The surface that the nanobody covers on its target, a DUF4440 domain-containing protein from Gammaproteobacteria, spans several strands, a helix and neighbouring loops, and mixes basic side chains with aromatic and aliphatic ones. Every statement about binding here is inferred from predicted structures, and neither structures nor outcomes have been measured.

Target sequence: MKQLSEIRSNWHNSFLRGDVEILKDIEMPSFKAVNELGIECRDARYSTINKRVSDGRWFKSSVYASDVSLDILELGDTCIITGLGEIRSKDSTIRRIFFSEIWIKINEGWKINQIHTSNANI

Starting nanobody: QVQLVESGGGLVQAGGSLRLSCAASGRSFSDDPMGWFRQAPGKEREFVAVVNWDGTGTDYAHSVKGRFTISRDNAKNTVYLQMNSLKPEDTAVYYCAVEVPLWGGRSYYYWGQGTQVTVSS

The two are predicted to dock like this:
């Protein structure tokens, strides 16, 4: 799964940078983000992200994502990734999150179709 | 538990000044944007000001630009709002907020309980 791990890392970095054009390359048109506040469709998220970036209200450049643990279930052209992750700055944890991701392999490569997140205790 | 506690509100004459403070506890917020929102009776809560984690980036609602100044003291885990040239339309409950972007692009907000600001004409 080397190709998937590289694409997933790019997906994490692109989200934290707010790079909507790269997110659009990796996320399926049907992509949904599910969290405590509800369900967001792909394109509605992009407007919000762009506005936050332009307002200086997005993550600072030193912030990064790190997996604490993860489990990968391969189901042919579908991969389900479940785990515990962190968004970090320097030596501090900003958030810990439980996540479930659905990745689908298509002709263009791996794309993400869904992420479900919830807060985890630090 | 995360808590945000505002102070410094009150009654002031138009043209006057107030300084609001918001003390945060439960964890360090030195890596999070912090901000102020307000809600007048019968209106939606509206954005007022935000400051990035190190105090170098700020943004303001158009209606307060040039009159209000947001700042933060990370050693005290505190954000401030200096409000000058106050107008009756600034009358509202002012809320301190910490904005935490979620993976979906929406943000979760930690909110304070609010402090009343009343500007008399």
């Amino acid at each position: 799964m080397k190709q998937l791990s590289e694409i997933r890392s790019n997906w994490h970095n692109s989200f934290l940078r707010g790079d909507v054009e790269i997110l659009k390359d990796i996320e399926m048109p049907s992509f949904k983000a599910v969290n405590e506040l509800g369900i967001e469709c792909r394109d509605a998220r992009y407007s919000t992200i762009n506005k936050r970036v332009s307002d200086g209200r997005w993550f600072k450049s030193s912030v990064y994502a790190s997996d604490v643990s993860l489990d990968i279930l391969e189901l042919g052209d579908t991969c389900i990734i479940t785990g515990l992750g962190e968004i970090r700055s320097k030596d501090s944890t900003i958030r810990r999150i439980f996540f479930s991701e659905i990745w689908i392999k298509i002709n263009e490569g791996w794309k993400i179709n869904q992420i479900h997140t919830s807060n985890a205790n630090i | 538990q995360v808590q945000l506690v505002e102070s410094g509100g009150g009654l002031v004459q138009a043209g006057g000044s107030l300084r609001l403070s918001c003390a945060a506890s439960g964890r360090s917020f030195s890596d999070d944007p912090m901000g102020w929102f307000r809600q007048a009776p019968g209106k939606e809560r509206e954005f007022v000001a935000v400051v990035n984690w190190d105090g170098t980036g700020t943004d303001y609602a158009h209606s307060v630009k040039g009159r209000f100044t947001i700042s933060r003291d990370n050693a005290k885990n505190t954000v401030y709002l200096q409000m000058n040239s106050l107008k009756p339309e600034d009358t509202a409950v002012y809320y301190c907020a910490v904005e935490v972007p979620l993976w979906g692009g929406r943000s979760y907000y930690y909110w304070g309980q609010g402090t009343q600001v009343t500007v008399s004409s």

Residues are numbered sequentially along each chain, without an antibody scheme. All substitutions are in the binder, and each variant is built on and compared with the best design so far, the incumbent.

## Variant 1: CDR1 and CDR3

P33N+P101I+W103D+G104S alters the starting design. P33 grazes target R57, P101 rests against target W58 and F59, and W103 lies among target W11, H12, F15, I87 and I115. The backbones of W103 and G104 hydrogen-bond to target R45. Against the start, the variant likely wins on binding by a wide margin, and it becomes the incumbent.

N33 hydrogen-bonds to the target's R57 backbone, and I101 adds contact with target R52. D103 hydrogen-bonds to target N35 and T117, and S104 also to N35. These polar bonds may outweigh the lost aromatic packing, although no substitution can be credited individually.

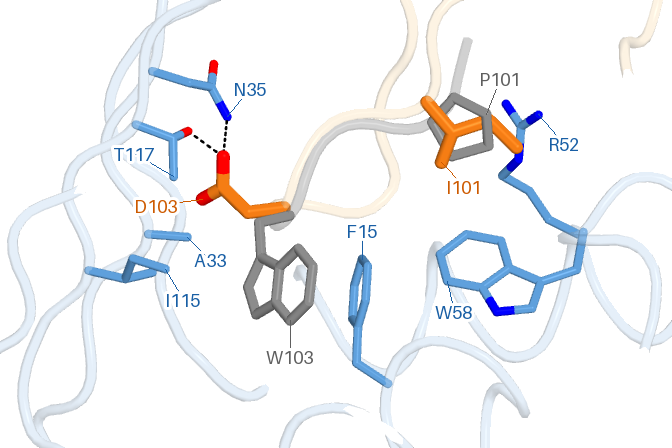
W103D and P101I near target N35, R52, W58 and T117, with old side chains gray, new ones orange and target residues blue. These views use one predicted model apiece and draw its polar contacts as dashes; the discussion ignores those that don't recur across predictions.

## Variant 2: Positions 27, 101, 105 and 108

In R27K+I101F+G105A+Y108A, the outgoing R27 touches target I94, I101 meets target R52, W58 and F59, G105 skims the target helix, and Y108 contacts target L37 and N119. The predicted affinity trails the incumbent's by far. No reliable binding arrangement emerges, so contacts cannot identify the cause.

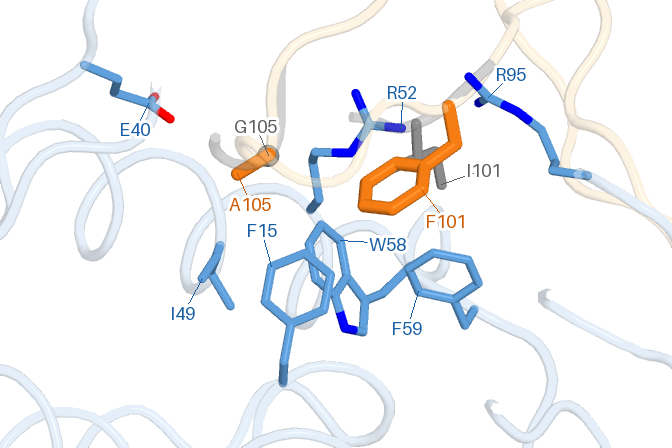
I101F and G105A near target I49, R52, W58 and F59.

## Variant 3: A charge at 101

I101E replaces the isoleucine lying against target R52, W58 and F59. In the model, it appears to compromise binding severely. The complex cannot be placed with confidence. Despite the nearby arginine, a carboxylate probably pays too much to shed its water beside aromatic rings.

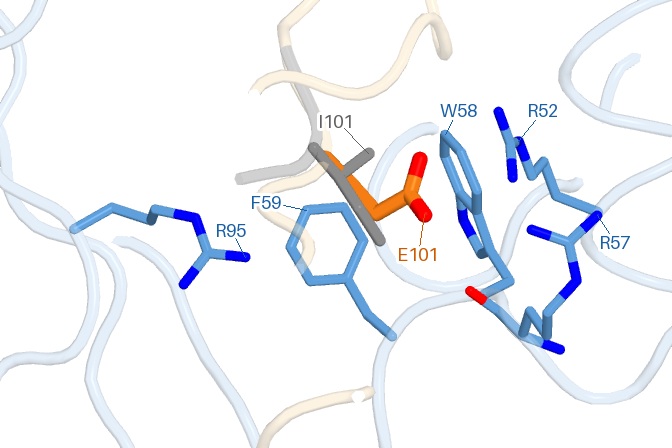
I101E near target R52, W58 and F59.

## Variant 4: A ring at 101

I101F alone tests the same contact with target R52, W58 and F59. Carrying it, the binder is expected to attach less firmly. F101 keeps those neighbours and reaches target R57 and R95, but the salt bridge from binder E99 to target R52 and the bond from binder S104 to target N35 disappear. The larger ring plausibly displaces the surrounding loop.

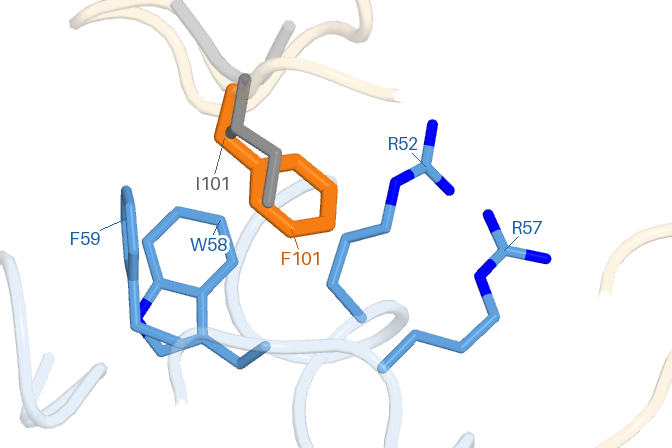
I101F near target R52, R57, W58 and F59.

## Variant 5: Positions 32, 103 and 107

D32Y+D103S+S107T changes an aspartate just reaching target I94, the aspartate bonded to target N35 and T117, and a serine bonded to target R52. As modeled, the combination appears to impair binding. S103 and T107 preserve the hydrogen bonds, and Y32 bonds to the target's I94 backbone. However, position 103 no longer packs against target I115 and T117, and binder I101 leaves target R52, so a looser fit may be responsible.

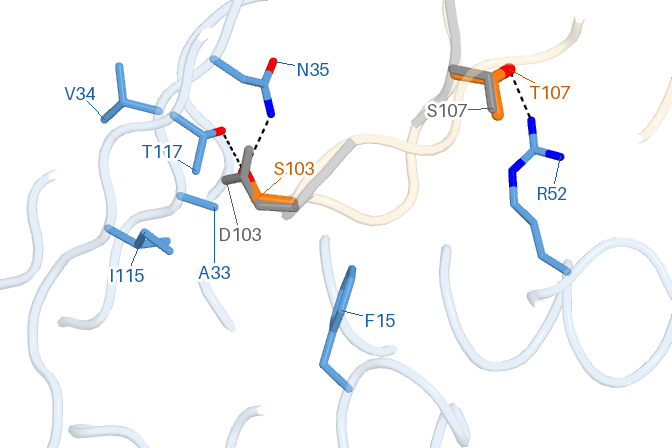
D103S and S107T near target N35, R52, I115 and T117.

## Variant 6: CDR2 and CDR3

D59F+D103S+S104T+Y108K removes a marginal contact with target R57, the pair of side chains bonded to target N35, and the tyrosine beside target L37 and N119. Against the incumbent, it likely loses heavily on binding. No dependable complex is predicted. Disturbing both partners of N35 may contribute, but the other changes could matter as much.

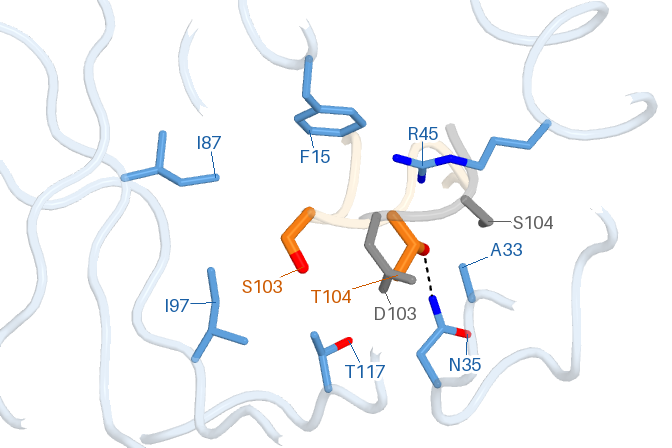
D103S and S104T near target A33, N35, R45 and T117.

## Variant 7: An aliphatic residue at 108

Y108L replaces the CDR3 tyrosine that leans on target L37 and hydrogen-bonds to target N119. The computed affinity exceeds the incumbent's, and L108 is carried forward. The leucine gives up N119 and settles against target E36 and L37, while binder D103 gains contact with target A33 and binder R27 bonds to the target's I122 backbone. A compact nonpolar side chain seems to let the binder seat better.

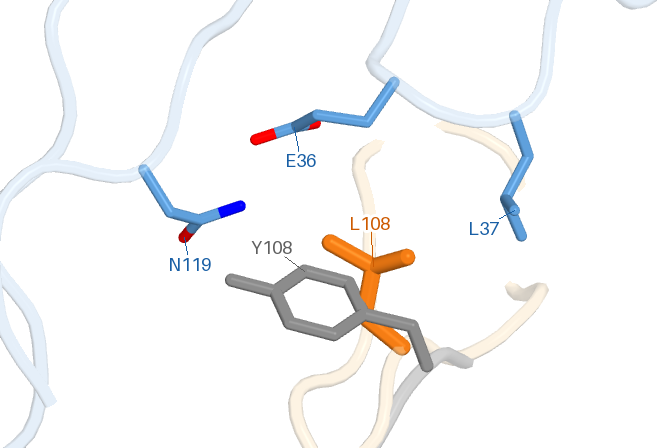
Y108L near target E36, L37 and N119.

## Variant 8: A ring at 104

S104F replaces the serine that hydrogen-bonds to target N35 and touches target E40. The prediction suggests that it compromises binding badly. F104 spreads across target A33, N35, L37, E40 and R45, but has no hydroxyl for N35, and binder D103 loses contact with target A33 and I115. The ring probably crowds its neighbour out of position.

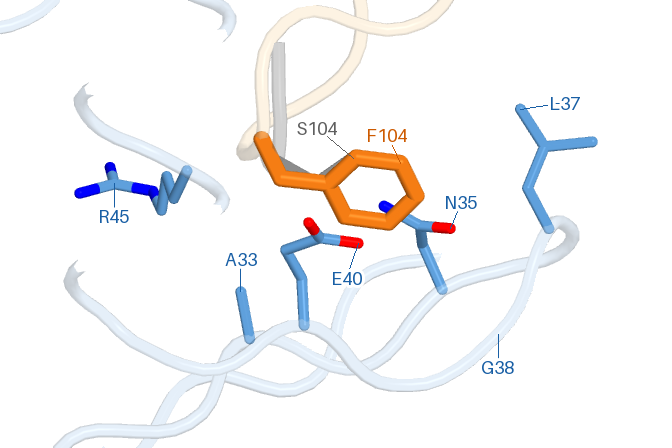
S104F near target A33, N35, L37, E40 and R45.

## Variant 9: Prolines and a glycine

N33P+D103P+S104G removes the side chains that hydrogen-bond to the target's R57 backbone, N35 and T117. With these substitutions, the binder is predicted to hold far less firmly. P33 finds no stable contact, P103 and G104 hydrogen-bond only through their backbones to target R45, and binder L108 leaves target E36 and L37. The loss is consistent with those polar side chains anchoring the loops.

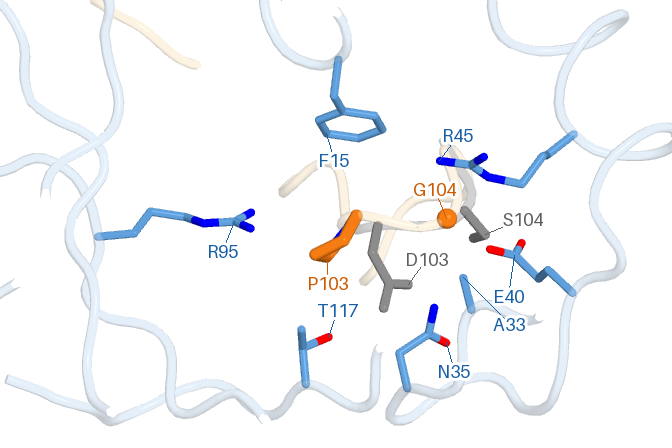
D103P and S104G near target N35, R45 and T117.

## Variant 10: All three loops

D32Y+N52I+S104E+S107D replaces residues that respectively pair with target R95 and hydrogen-bond to the target's G56 backbone, N35 and R52. The modeled combination appears to impair binding greatly. No credible placement results. Repulsion between binder E104 and target E40 is one possibility, but several polar contacts are disturbed together.

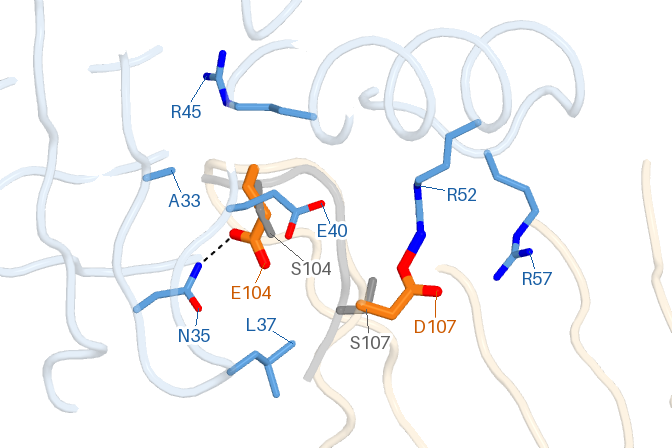
S104E and S107D near target N35, E40, R45 and R52.

## Variant 11: Positions 27, 100 and 106

In R27M+V100H+R106I, the original R27 bonds to the target's I122 backbone, V100 rests against target R95, and R106 forms a salt bridge with target E40. Against the incumbent, this variant likely loses by a large margin. H100 gains a hydrogen bond to R95, but M27 has no lasting contact and I106 merely touches E40. Losing the arginines' polar interactions may explain the result.

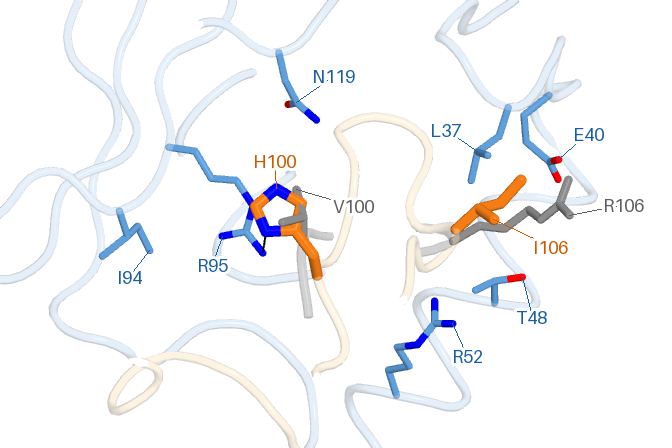
R106I and V100H near target L37, E40 and R95.

## Variant 12: Positions 31, 57 and 106

D31F+G57S+R106K alters the aspartate bonded to target K60 and S89, a CDR2 glycine brushing target D55 to R57, and the arginine paired with target E40. Its predicted affinity exceeds the incumbent's, and all three substitutions are kept.

F31 lies against target K60, S89 and I94 without the former salt bridge. Binder S57 hydrogen-bonds to target R57 and the D55 backbone, while K106 retains the E40 pairing. The gain could come from nonpolar packing, the serine's bonds or both.

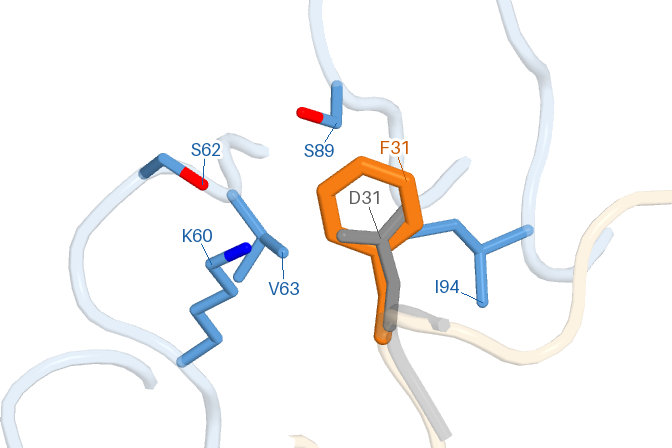
D31F near target K60, S89 and I94.

## Variant 13: CDR1 and position 103

R27F+D32R+N33Y+D103W replaces CDR1 residues engaging target I94, I122, R95 and R57, together with the aspartate bonded to target N35 and T117. In the computed complex, this appears to compromise binding. R32 takes over R27's backbone partners, Y33 bonds to the target backbone from G56 to W58, and W103 returns to target W11, F15 and I115. These gains apparently fail to offset the lost R95 salt bridge, the lost bonds from position 103 and reduced CDR2 contact.

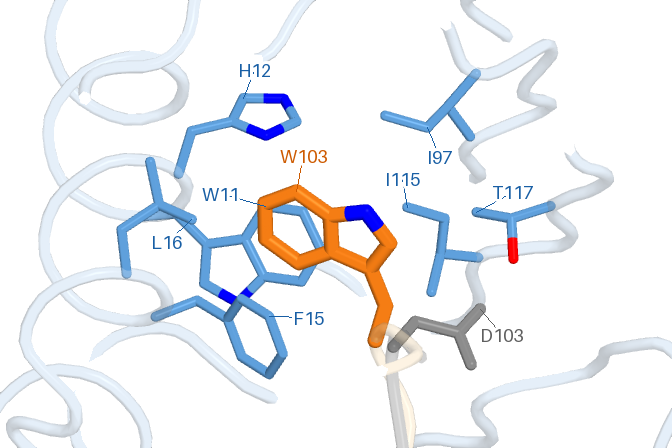
D103W near target W11, F15, I115 and T117.

## Variant 14: A larger ring at 31

F31W enlarges the ring lying against target K60, S89 and I94. Carrying it, the binder is expected to attach about as firmly, and the incumbent stays. W31 adds contact with target S92 and a hydrogen bond to S89, while binder R27 loses its hold on target I94. The changes plausibly cancel.

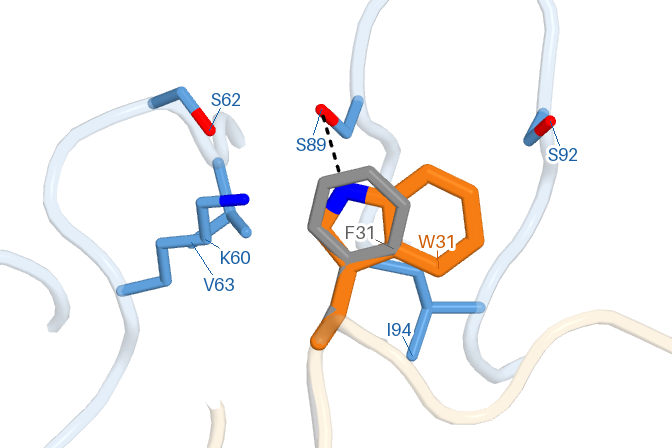
F31W near target K60, S89, S92 and I94.

## Variant 15: A ring at 102

L102F replaces the CDR3 leucine resting against target N35 and L37. As modeled, it appears to impair binding severely. No trustworthy complex is obtained, so the cause is uncertain, but the site may lack room for a rigid ring.

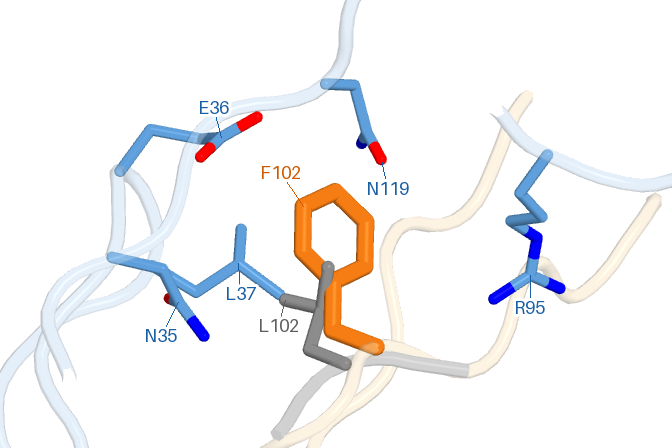
L102F near target N35, E36 and L37.

## Variant 16: A polar residue at 53

W53N replaces the CDR2 tryptophan lying against target K60. Against the incumbent, it likely loses substantially on binding. N53 still touches K60 and binder D54 gains a salt bridge to it, but binder F31 loses contact with that lysine. The broad indole probably supports packing around K60 in a way that a small amide cannot.

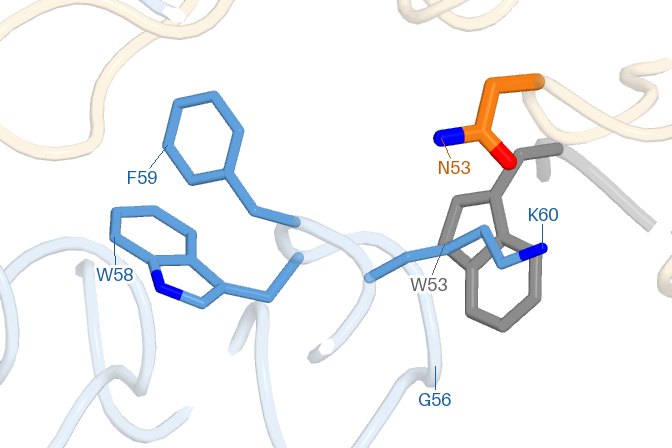
W53N near target W58, F59 and K60.

## Variant 17: Positions 32, 100, 104 and 107

D32G+V100L+S104D+S107R changes the aspartate and valine that meet target R95 and the serines bonded to target N35 and R52. The computed affinity falls far short of the incumbent's. No convincing arrangement is found. Binder D104 near target E40 and binder R107 near target R52 could each create repulsion, though neither is tested alone.

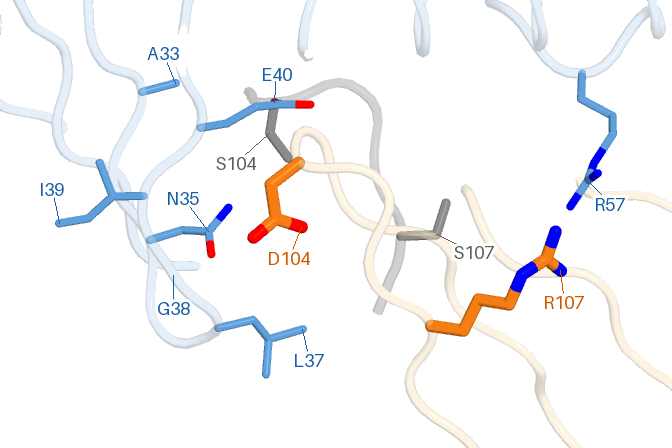
S104D and S107R near target N35, L37, E40 and R57.

## The resulting design

The best design is variant 12, which carries D31F+P33N+G57S+P101I+W103D+G104S+R106K+Y108L. Its interface is modeled with confidence, and it is predicted to bind far better than the start.

Final nanobody: QVQLVESGGGLVQAGGSLRLSCAASGRSFSFDNMGWFRQAPGKEREFVAVVNWDGTSTDYAHSVKGRFTISRDNAKNTVYLQMNSLKPEDTAVYYCAVEVILDSGKSLYYWGQGTQVTVSS

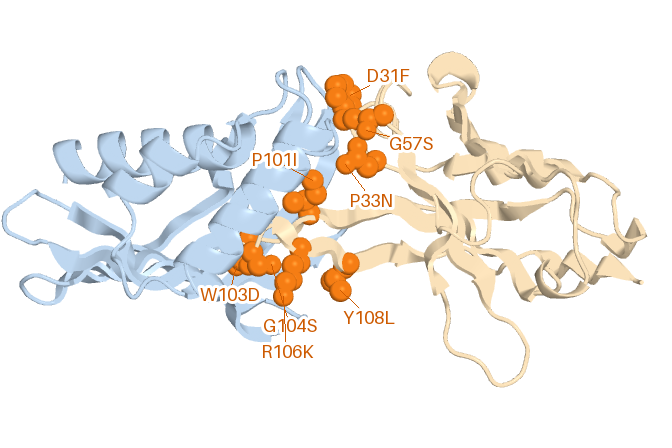
The whole final complex, with the target pale blue, the binder pale orange and side chains differing from the start as orange spheres.

For this target, the predictions favor a CDR3 of modestly sized side chains. Binder position 101 prefers isoleucine against target R52, W58 and F59, and leucines suit positions 102 and 108, on target L37. Small polar residues at binder 103 and 104 engage target N35 and T117, although the aspartate at 103 is never tested alone.

Around this centre, the favored design pairs binder D32, D59 and E99 with target R95, R57 and R52, and binder K106 with target E40. Binder N33, N52 and S57 hydrogen-bond to the target backbone from D55 to R57, while binder R27 reaches the backbone of target I94 and I122. Most of this support comes from combined substitutions or modeled contacts alone. Aromatic residues suit the region around target K60, with tryptophan at binder 53 and either phenylalanine or tryptophan at 31.

The predictions argue against phenylalanine at binder 101, 102 or 104, glutamate at 101 and shrinking W53 to asparagine. Acidic residues at 104, beside target E40, are also suspect, though seen only in combinations. A side chain that touches more of this target is not favored if it pulls its neighbours away from their own contacts.